# Substitutions in a minibinder against a PaaI family thioesterase

The target was a PaaI family thioesterase from Anaerotruncus, possibly one domain of the full protein. The binder was an 88-residue miniprotein. All structures and binding effects described here were predicted by computation, not measured.

Target sequence: MDWTAPEVFNTGFNRLLGIELVECRKGAATVRMRVTDACKNPAGIVHGGALFSLADTAGANAAVCCGTQVVTVESAIKYLRPAGDTQYLTAKAREVKRGRQISFYEVCIDADDGREIARVSLTYCLSGPHAQ

Starting binder: GEDILLDANGEPVYIKSVRFTFDGKEYTAYAQAGRDKDGNIIARVRVYDADRNKVAEFIQPIEDEDIIFDEKYLNKVVEESREELRRR

The two are predicted to dock like this:
């Protein structure tokens, strides 16, 4: 599997939610999700699980998704404002610290008008290029 | 394996996407910067349709890996992507 190929990013749950990669650099990534009925509860508010998934995708890509897989060890998400009246949600991840085995990331999720929807801290463990 | 691009230190490379329209349909191009086996700095571009099928692929020489984040360069990627789609 080519770890830098969009096919790795565009399959499974990311594809189901419509999460797309905007930009990836070492230690930083931006991903975006179009807000559709698939990511909302019946009240028209984006599910917290969709918000977490968007943030985790941003963090994982920032962590070294291209040559090394990571697994989430721990996360904390603060749901700051409901989202349902925006076309896109954008998650931007930045590396806080990169250790040998463990790395730390911060992710902000914003709506189109700049409202901060969620803030996420993430801890990843490096698991190797072809783990599991 | 053989299509993994690496930087000068052997680490994974940068990638940037750009969305565009051709013949009323939406596409996404992914530009992946890195070095080939001879050390040349290149961008490998893969183009996907709205159903996420790869429909085109091409390579462009570039001066630096960071060029793939430049708007002028990305406009060139879109133009070349449209040309590739036109040939099919």

The site centered on a target strand spanning E20 to R25, flanked by a helix bearing P6 and E7 and by loops bearing D2, T4, K26 and C66. The binder's first strand lay alongside the target strand, with I15 and S17 making backbone hydrogen bonds to target C24 and V22. Each mutant was compared with its parent, the best design up to that point.

## D7->M + K16->Y

Introducing D7->M + K16->Y gave much looser predicted binding. In the parent, binder loop residue D7 formed a salt bridge with target K26, and K16, on the first strand, rested against target E23. Both substitutions removed a charge complementary to its neighbor, but the mutant could not be placed reliably on the target, so the cause remained uncertain. The starting design stayed the parent.

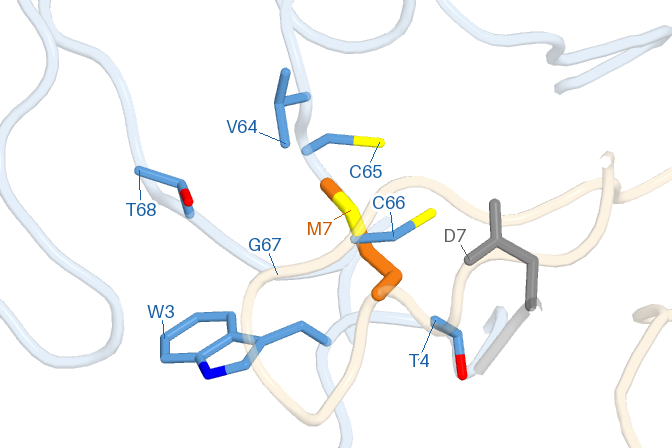
D7->M, with the mutant overlaid on the parent's pose near target T4 and V64 to T68, showing the old side chain in gray, the new in orange and target residues in blue. Each close-up shows one of several predicted models, with close polar atoms joined by dashes; a bond that most other predictions lack is treated as absent in the text.

## L6->P + V13->P + R46->Q

The L6->P + V13->P + R46->Q mutation boosted predicted affinity. On the binder's third strand, Q46 gave up arginine's salt bridge with target D2 but hydrogen-bonded to target E7, while binder I15 gained contact with target P6. Of the new loop prolines, binder P6 made no lasting contact and P13 grazed target D2 and T4. Proline restricts the backbone and may have steadied the loop, though no substitution was tested alone. All three were carried forward.

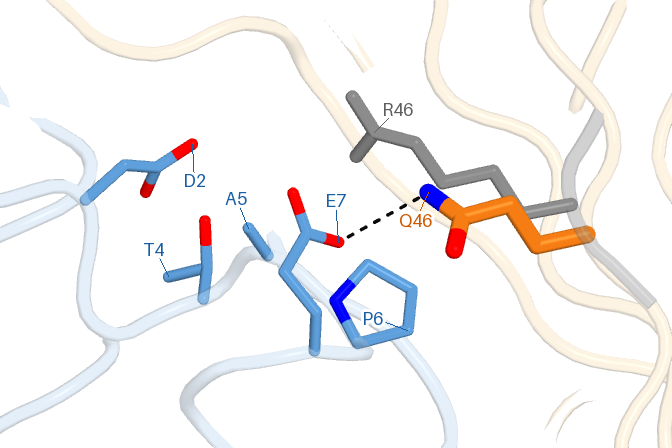
R46->Q beside target D2, T4, P6 and E7.

## D7->L + R52->F

The D7->L + R52->F variant was predicted to enhance affinity. Binder loop residue R52 had hydrogen-bonded to target N10 and the backbone of target G18 and I19. F52 instead lay against target P6, E7 and N10, plausibly because an aromatic face suits proline's nonpolar ring. Binder D7 had already lost its salt bridge, and leucine made no stable contact either. This mutant became the parent.

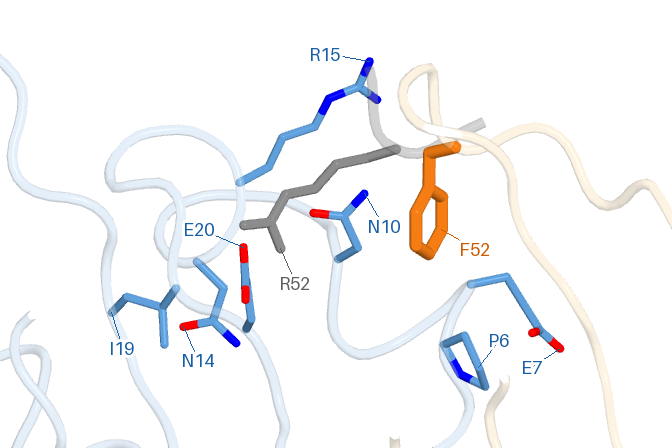
R52->F near target P6, E7, N10, R15 and I19.

## K16->Y + S17->T + R19->Y

K16->Y + S17->T + R19->Y was predicted to make a poorer binder. All three lay on the binder's first strand. Y16 still touched target E23. T17 kept the backbone pairing with target V22 but lost serine's hydrogen bond to the target L21 backbone, which Y19 now bonded instead. Y19 also forfeited arginine's salt bridge with target E20 and hydrogen bond to target Y88. The pose shifted, suggesting a disturbed fit between the strands, and the parent was kept.

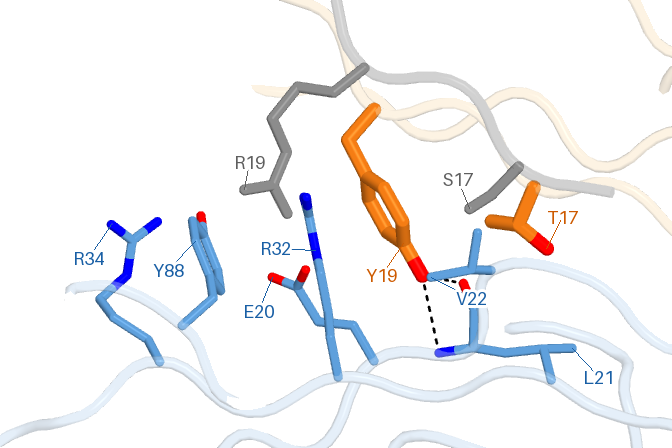
R19->Y and S17->T opposite target E20, L21, V22 and Y88.

## N9->K + Y14->A

Predicted binding after N9->K + Y14->A was worse than the parent's. Binder loop position 9 made no lasting contact with either side chain. On the first strand, Y14 had leaned against target R25 and K26, whose long side chains offer good surfaces for a ring. Alanine made a backbone hydrogen bond to target C24 but could not cover those surfaces, the likely cost. Neither substitution was retained.

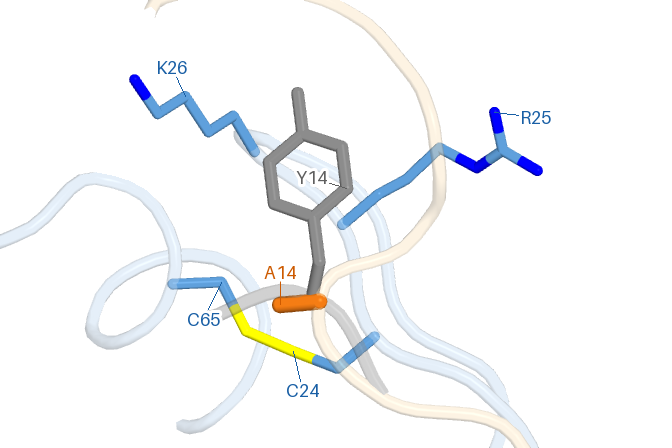
Y14->A beside target C24, R25 and K26.

## I4->W + N9->K

Introducing I4->W + N9->K gave tighter predicted binding. This time K9 lay against target G67, and binder G10 gained a backbone hydrogen bond to target C66, suggesting a better-seated loop. Position 4, also in a loop, had no stable target contact before or after, so any contribution from tryptophan was probably indirect. The pair passed into the new parent.

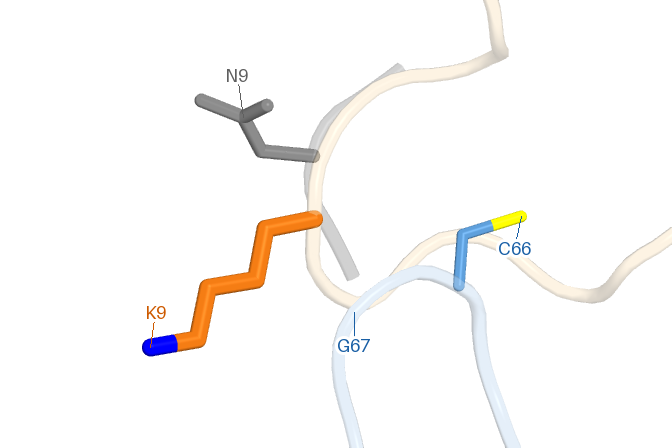
N9->K near target C66 and G67.

## E11->L + P13->Q

The E11->L + P13->Q mutation severely compromised predicted affinity. Binder P13 had by now nestled among target T4, C24, V64 and C65, a largely nonpolar pocket suited to its compact ring. Glutamine exchanged this for a hydrogen bond to target D2. Binder positions 10 and 11 both lost their backbone bonds to target C66, as though the loop had lifted away. The mutant was discarded.

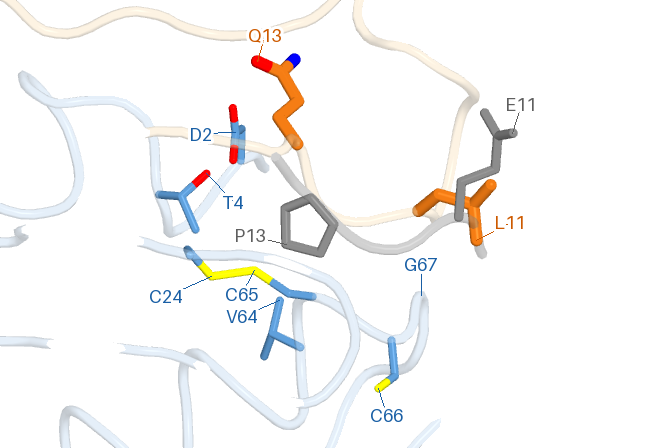
P13->Q and E11->L near target D2, T4, C24 and V64 to C66.

## P13->D + F52->H

The P13->D + F52->H variant was predicted to reduce affinity. Binder D13 lost proline's contacts with target C24, V64 and C65 and brought a negative charge close to target D2. The more polar H52 touched target N10 and R15 but left target P6, as did binder I15. Repulsion and lost nonpolar contact could both have contributed. The parent stood.

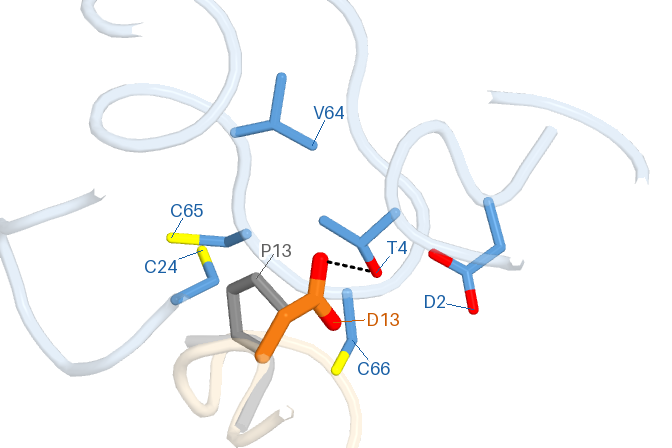
P13->D among target D2, T4, C24, V64 and C65.

## Y30->V + Q46->M

Y30->V + Q46->M was predicted to make a far poorer binder. On the second strand, V30 touched target P6 as tyrosine had, and on the third, M46 settled against that proline where glutamine had only skimmed it. Binder I15, however, lost contact with it. Valine may have filled the space less well, but the contacts did not account for so large a decline. Both substitutions were dropped.

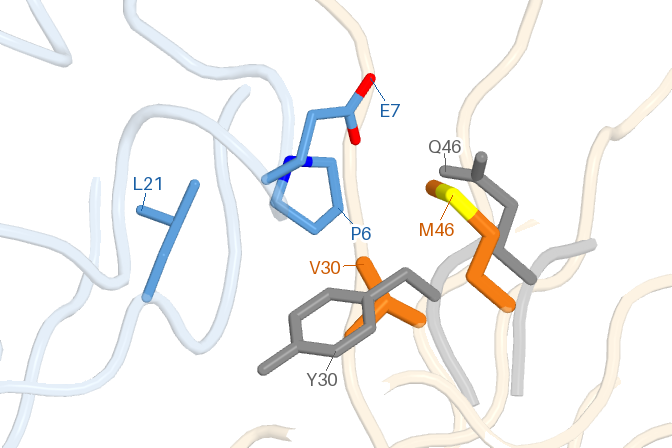
Y30->V and Q46->M around target P6, E7 and L21.

## A8->V + E11->M + P13->Q

Predicted binding after A8->V + E11->M + P13->Q was far worse than the parent's. In the binder loop, V8 lost alanine's faint contact with target C66, M11 lost the backbone bond to it, and Q13 only brushed the pocket that proline had occupied. A second large decline with glutamine pointed toward position 13, although position 11 had changed both times. The parent was kept.

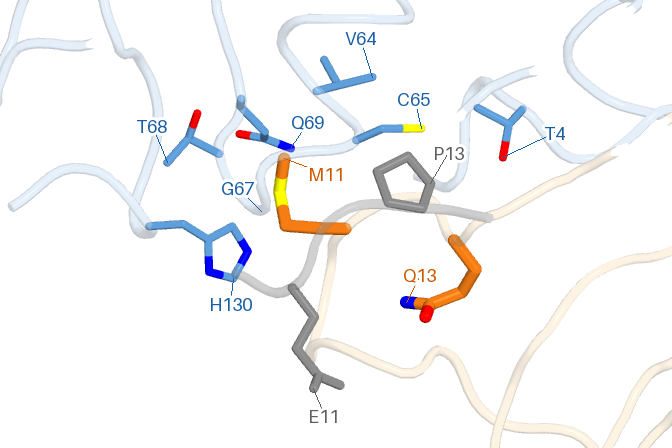
P13->Q and E11->M near target T4, V64, C65 and G67.

## R19->D + Q32->K

Introducing R19->D + Q32->K gave looser predicted binding. Binder D19 turned a repulsion from target R32 into a salt bridge, but surrendered the bonds to target E20 and Y88. On the binder's second strand, K32 replaced a hydrogen bond to target D2 with a salt bridge and also bonded target T4. These gains apparently failed to offset the losses, which included binder I15's contact with target P6. Neither substitution was kept.

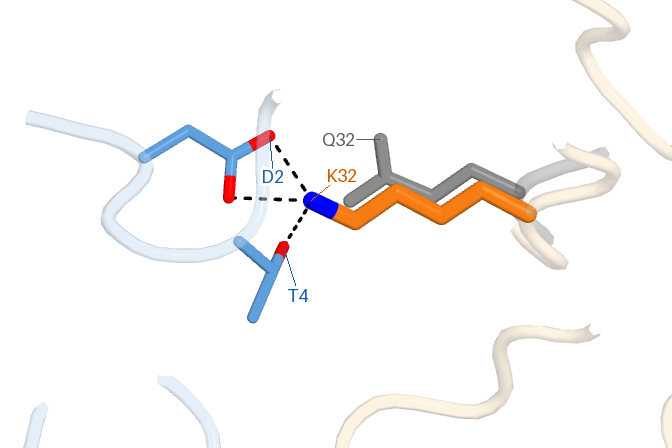
Q32->K beside target D2 and T4.

## S17->M + F69->W

The S17->M + F69->W mutation sharply compromised predicted affinity. Binder M17 touched target E20 and V22 and kept its backbone pairing, but lacked the hydroxyl that had bonded to target L21. On the binder's helix, F69 had covered target E23, C24 and R25. W69 lost target C24, and binder Y14 lost target R25, perhaps through crowding by the larger ring. The mutant was set aside.

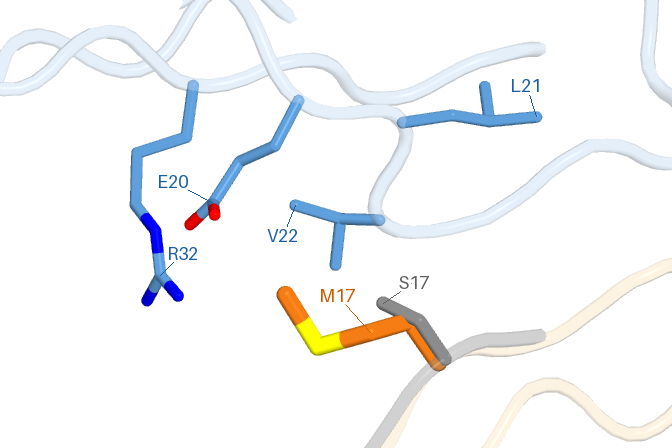
S17->M opposite target E20, L21, V22 and R32.

## E11->Q + F69->M

The E11->Q + F69->M variant was predicted to be roughly neutral for affinity. Binder Q11 preserved the backbone bond to target C66, suggesting that the bond did not need glutamate's charge. Flexible, nonpolar M69 still covered target E23 and R25, though not C24, and binder K16 gained a salt bridge with target E23. With no clear advantage, the parent remained.

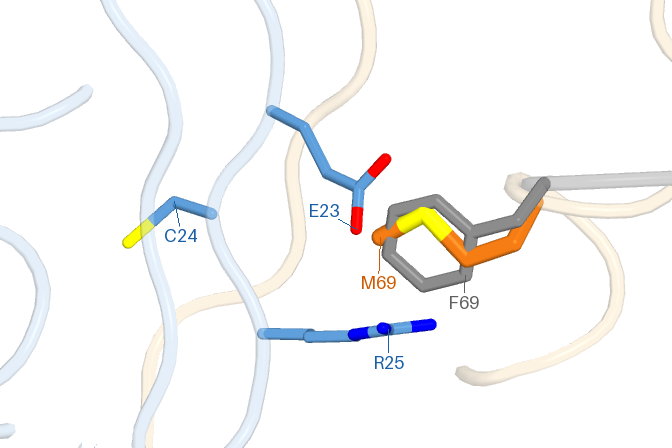
F69->M against target E23, C24 and R25.

## L7->F + G10->A

L7->F + G10->A was predicted to make a much poorer binder. In the binder loop, F7 lost leucine's light touch on target C66, and A10 lost glycine's backbone bond to it. Glycine can adopt backbone angles that are unfavorable for alanine, and the loop may have needed that freedom. Both substitutions were rejected.

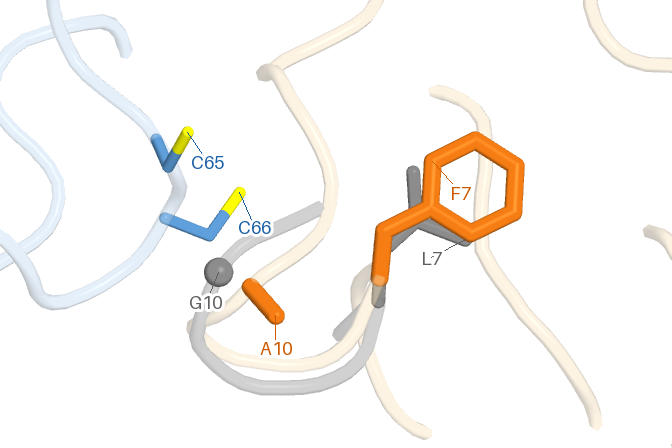
G10->A and L7->F near target C65 and C66.

## P13->G + F69->N

Predicted binding after P13->G + F69->N fell far below the parent's. Binder G13 had no side chain to fill proline's pocket, and small, polar N69 only grazed target E23. The pose moved, and the loop's backbone bonds to target C66 disappeared. Removing nonpolar bulk at two separate places probably unseated the binder. The parent was retained.

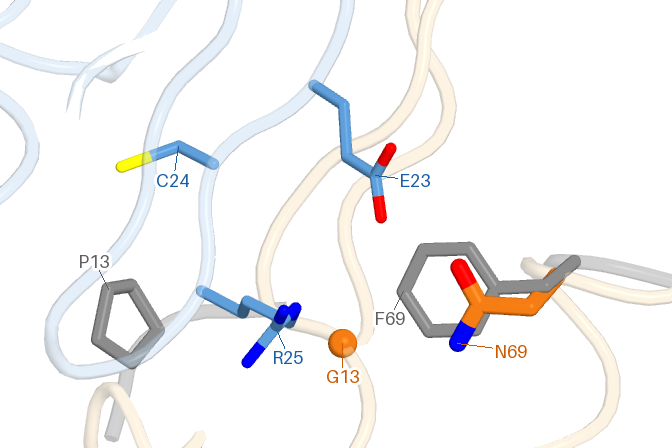
P13->G and F69->N near target E23, C24 and R25, with the parent overlaid on the mutant's pose.

## L7->M + G10->A + Y14->G

Introducing L7->M + G10->A + Y14->G gave much looser predicted binding. Binder M7 and A10 had no lasting target contact, and positions 10 and 11 lost their backbone bonds to target C66. G14 merely skimmed target R25, where tyrosine had rested. The result agreed with the earlier losses at positions 10 and 14 without separating their effects. The mutant was dropped.

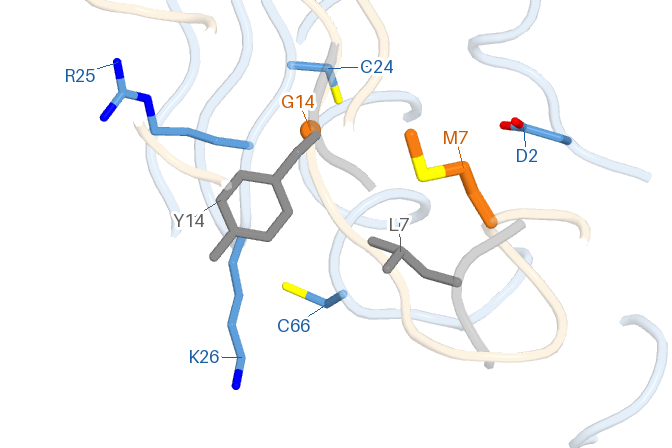
Y14->G and L7->M near target C24, R25, K26 and C66.

## K16->R + F69->W

The K16->R + F69->W mutation greatly compromised predicted affinity. Binder R16 kept lysine's charge and its contact with target E23. W69 again lost target C24, and binder Y14 again lost target R25. Since the methionine mutant had given up target C24 without penalty, disturbance of Y14 by tryptophan's bulk seemed the likelier cause, though arginine could not be excluded. The parent stood.

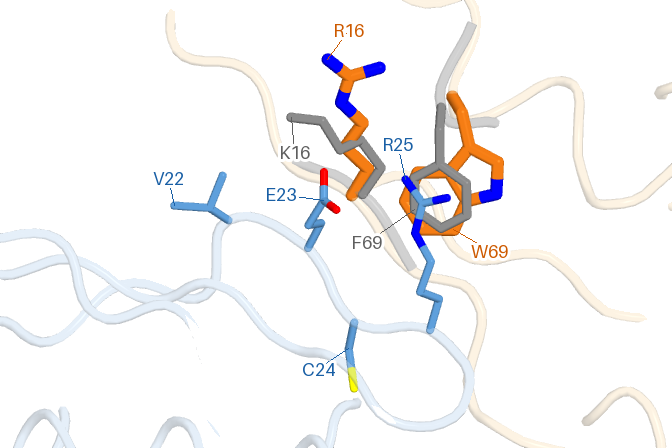
F69->W and K16->R over target V22 to R25.

## What the target wants from a binder

The best design carried I4->W + L6->P + D7->L + N9->K + V13->P + R46->Q + R52->F. It was predicted to bind far better than the starting design, with a confidently modelled interface.

Final binder: GEDWLPLAKGEPPYIKSVRFTFDGKEYTAYAQAGRDKDGNIIARVQVYDADFNKVAEFIQPIEDEDIIFDEKYLNKVVEESREELRRR

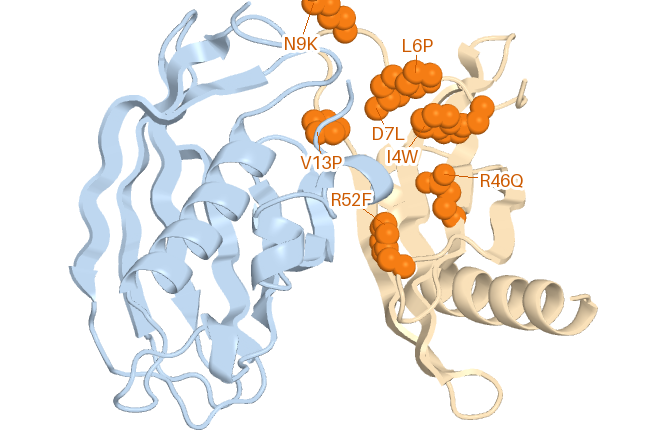
The final complex, with the target pale blue, the binder pale orange and side chains that differ from the start as orange spheres.

The predictions favored a binder strand paired with the target's through I15 and S17, with serine's small hydroxyl reaching the target L21 backbone. Along that strand, they favored aromatic Y14 against target R25, K16 beside target E23, and R19 bonding target E20 and Y88.

In the preceding loop, they favored compact proline at position 13 in the pocket of target T4, C24, V64 and C65, K9 against target G67, and glycine at 10, with positions 10 and 11 bonding the target C66 backbone. Position 11 tolerated glutamine. Binder Y30, Y48 and F52 surrounded target P6 with aromatic rings, and position 69 needed a moderately sized nonpolar side chain, phenylalanine or methionine, over target E23 and R25.

The predictions disfavored polar residues or glycine at binder position 13, alanine at 10, truncation at 14 or 30, replacement of S17 or R19, and tryptophan or asparagine at 69. Extra salt bridges did not rescue mutants that lost close-fitting contacts. Because substitutions were always made in combination, these preferences for individual positions remained inferences.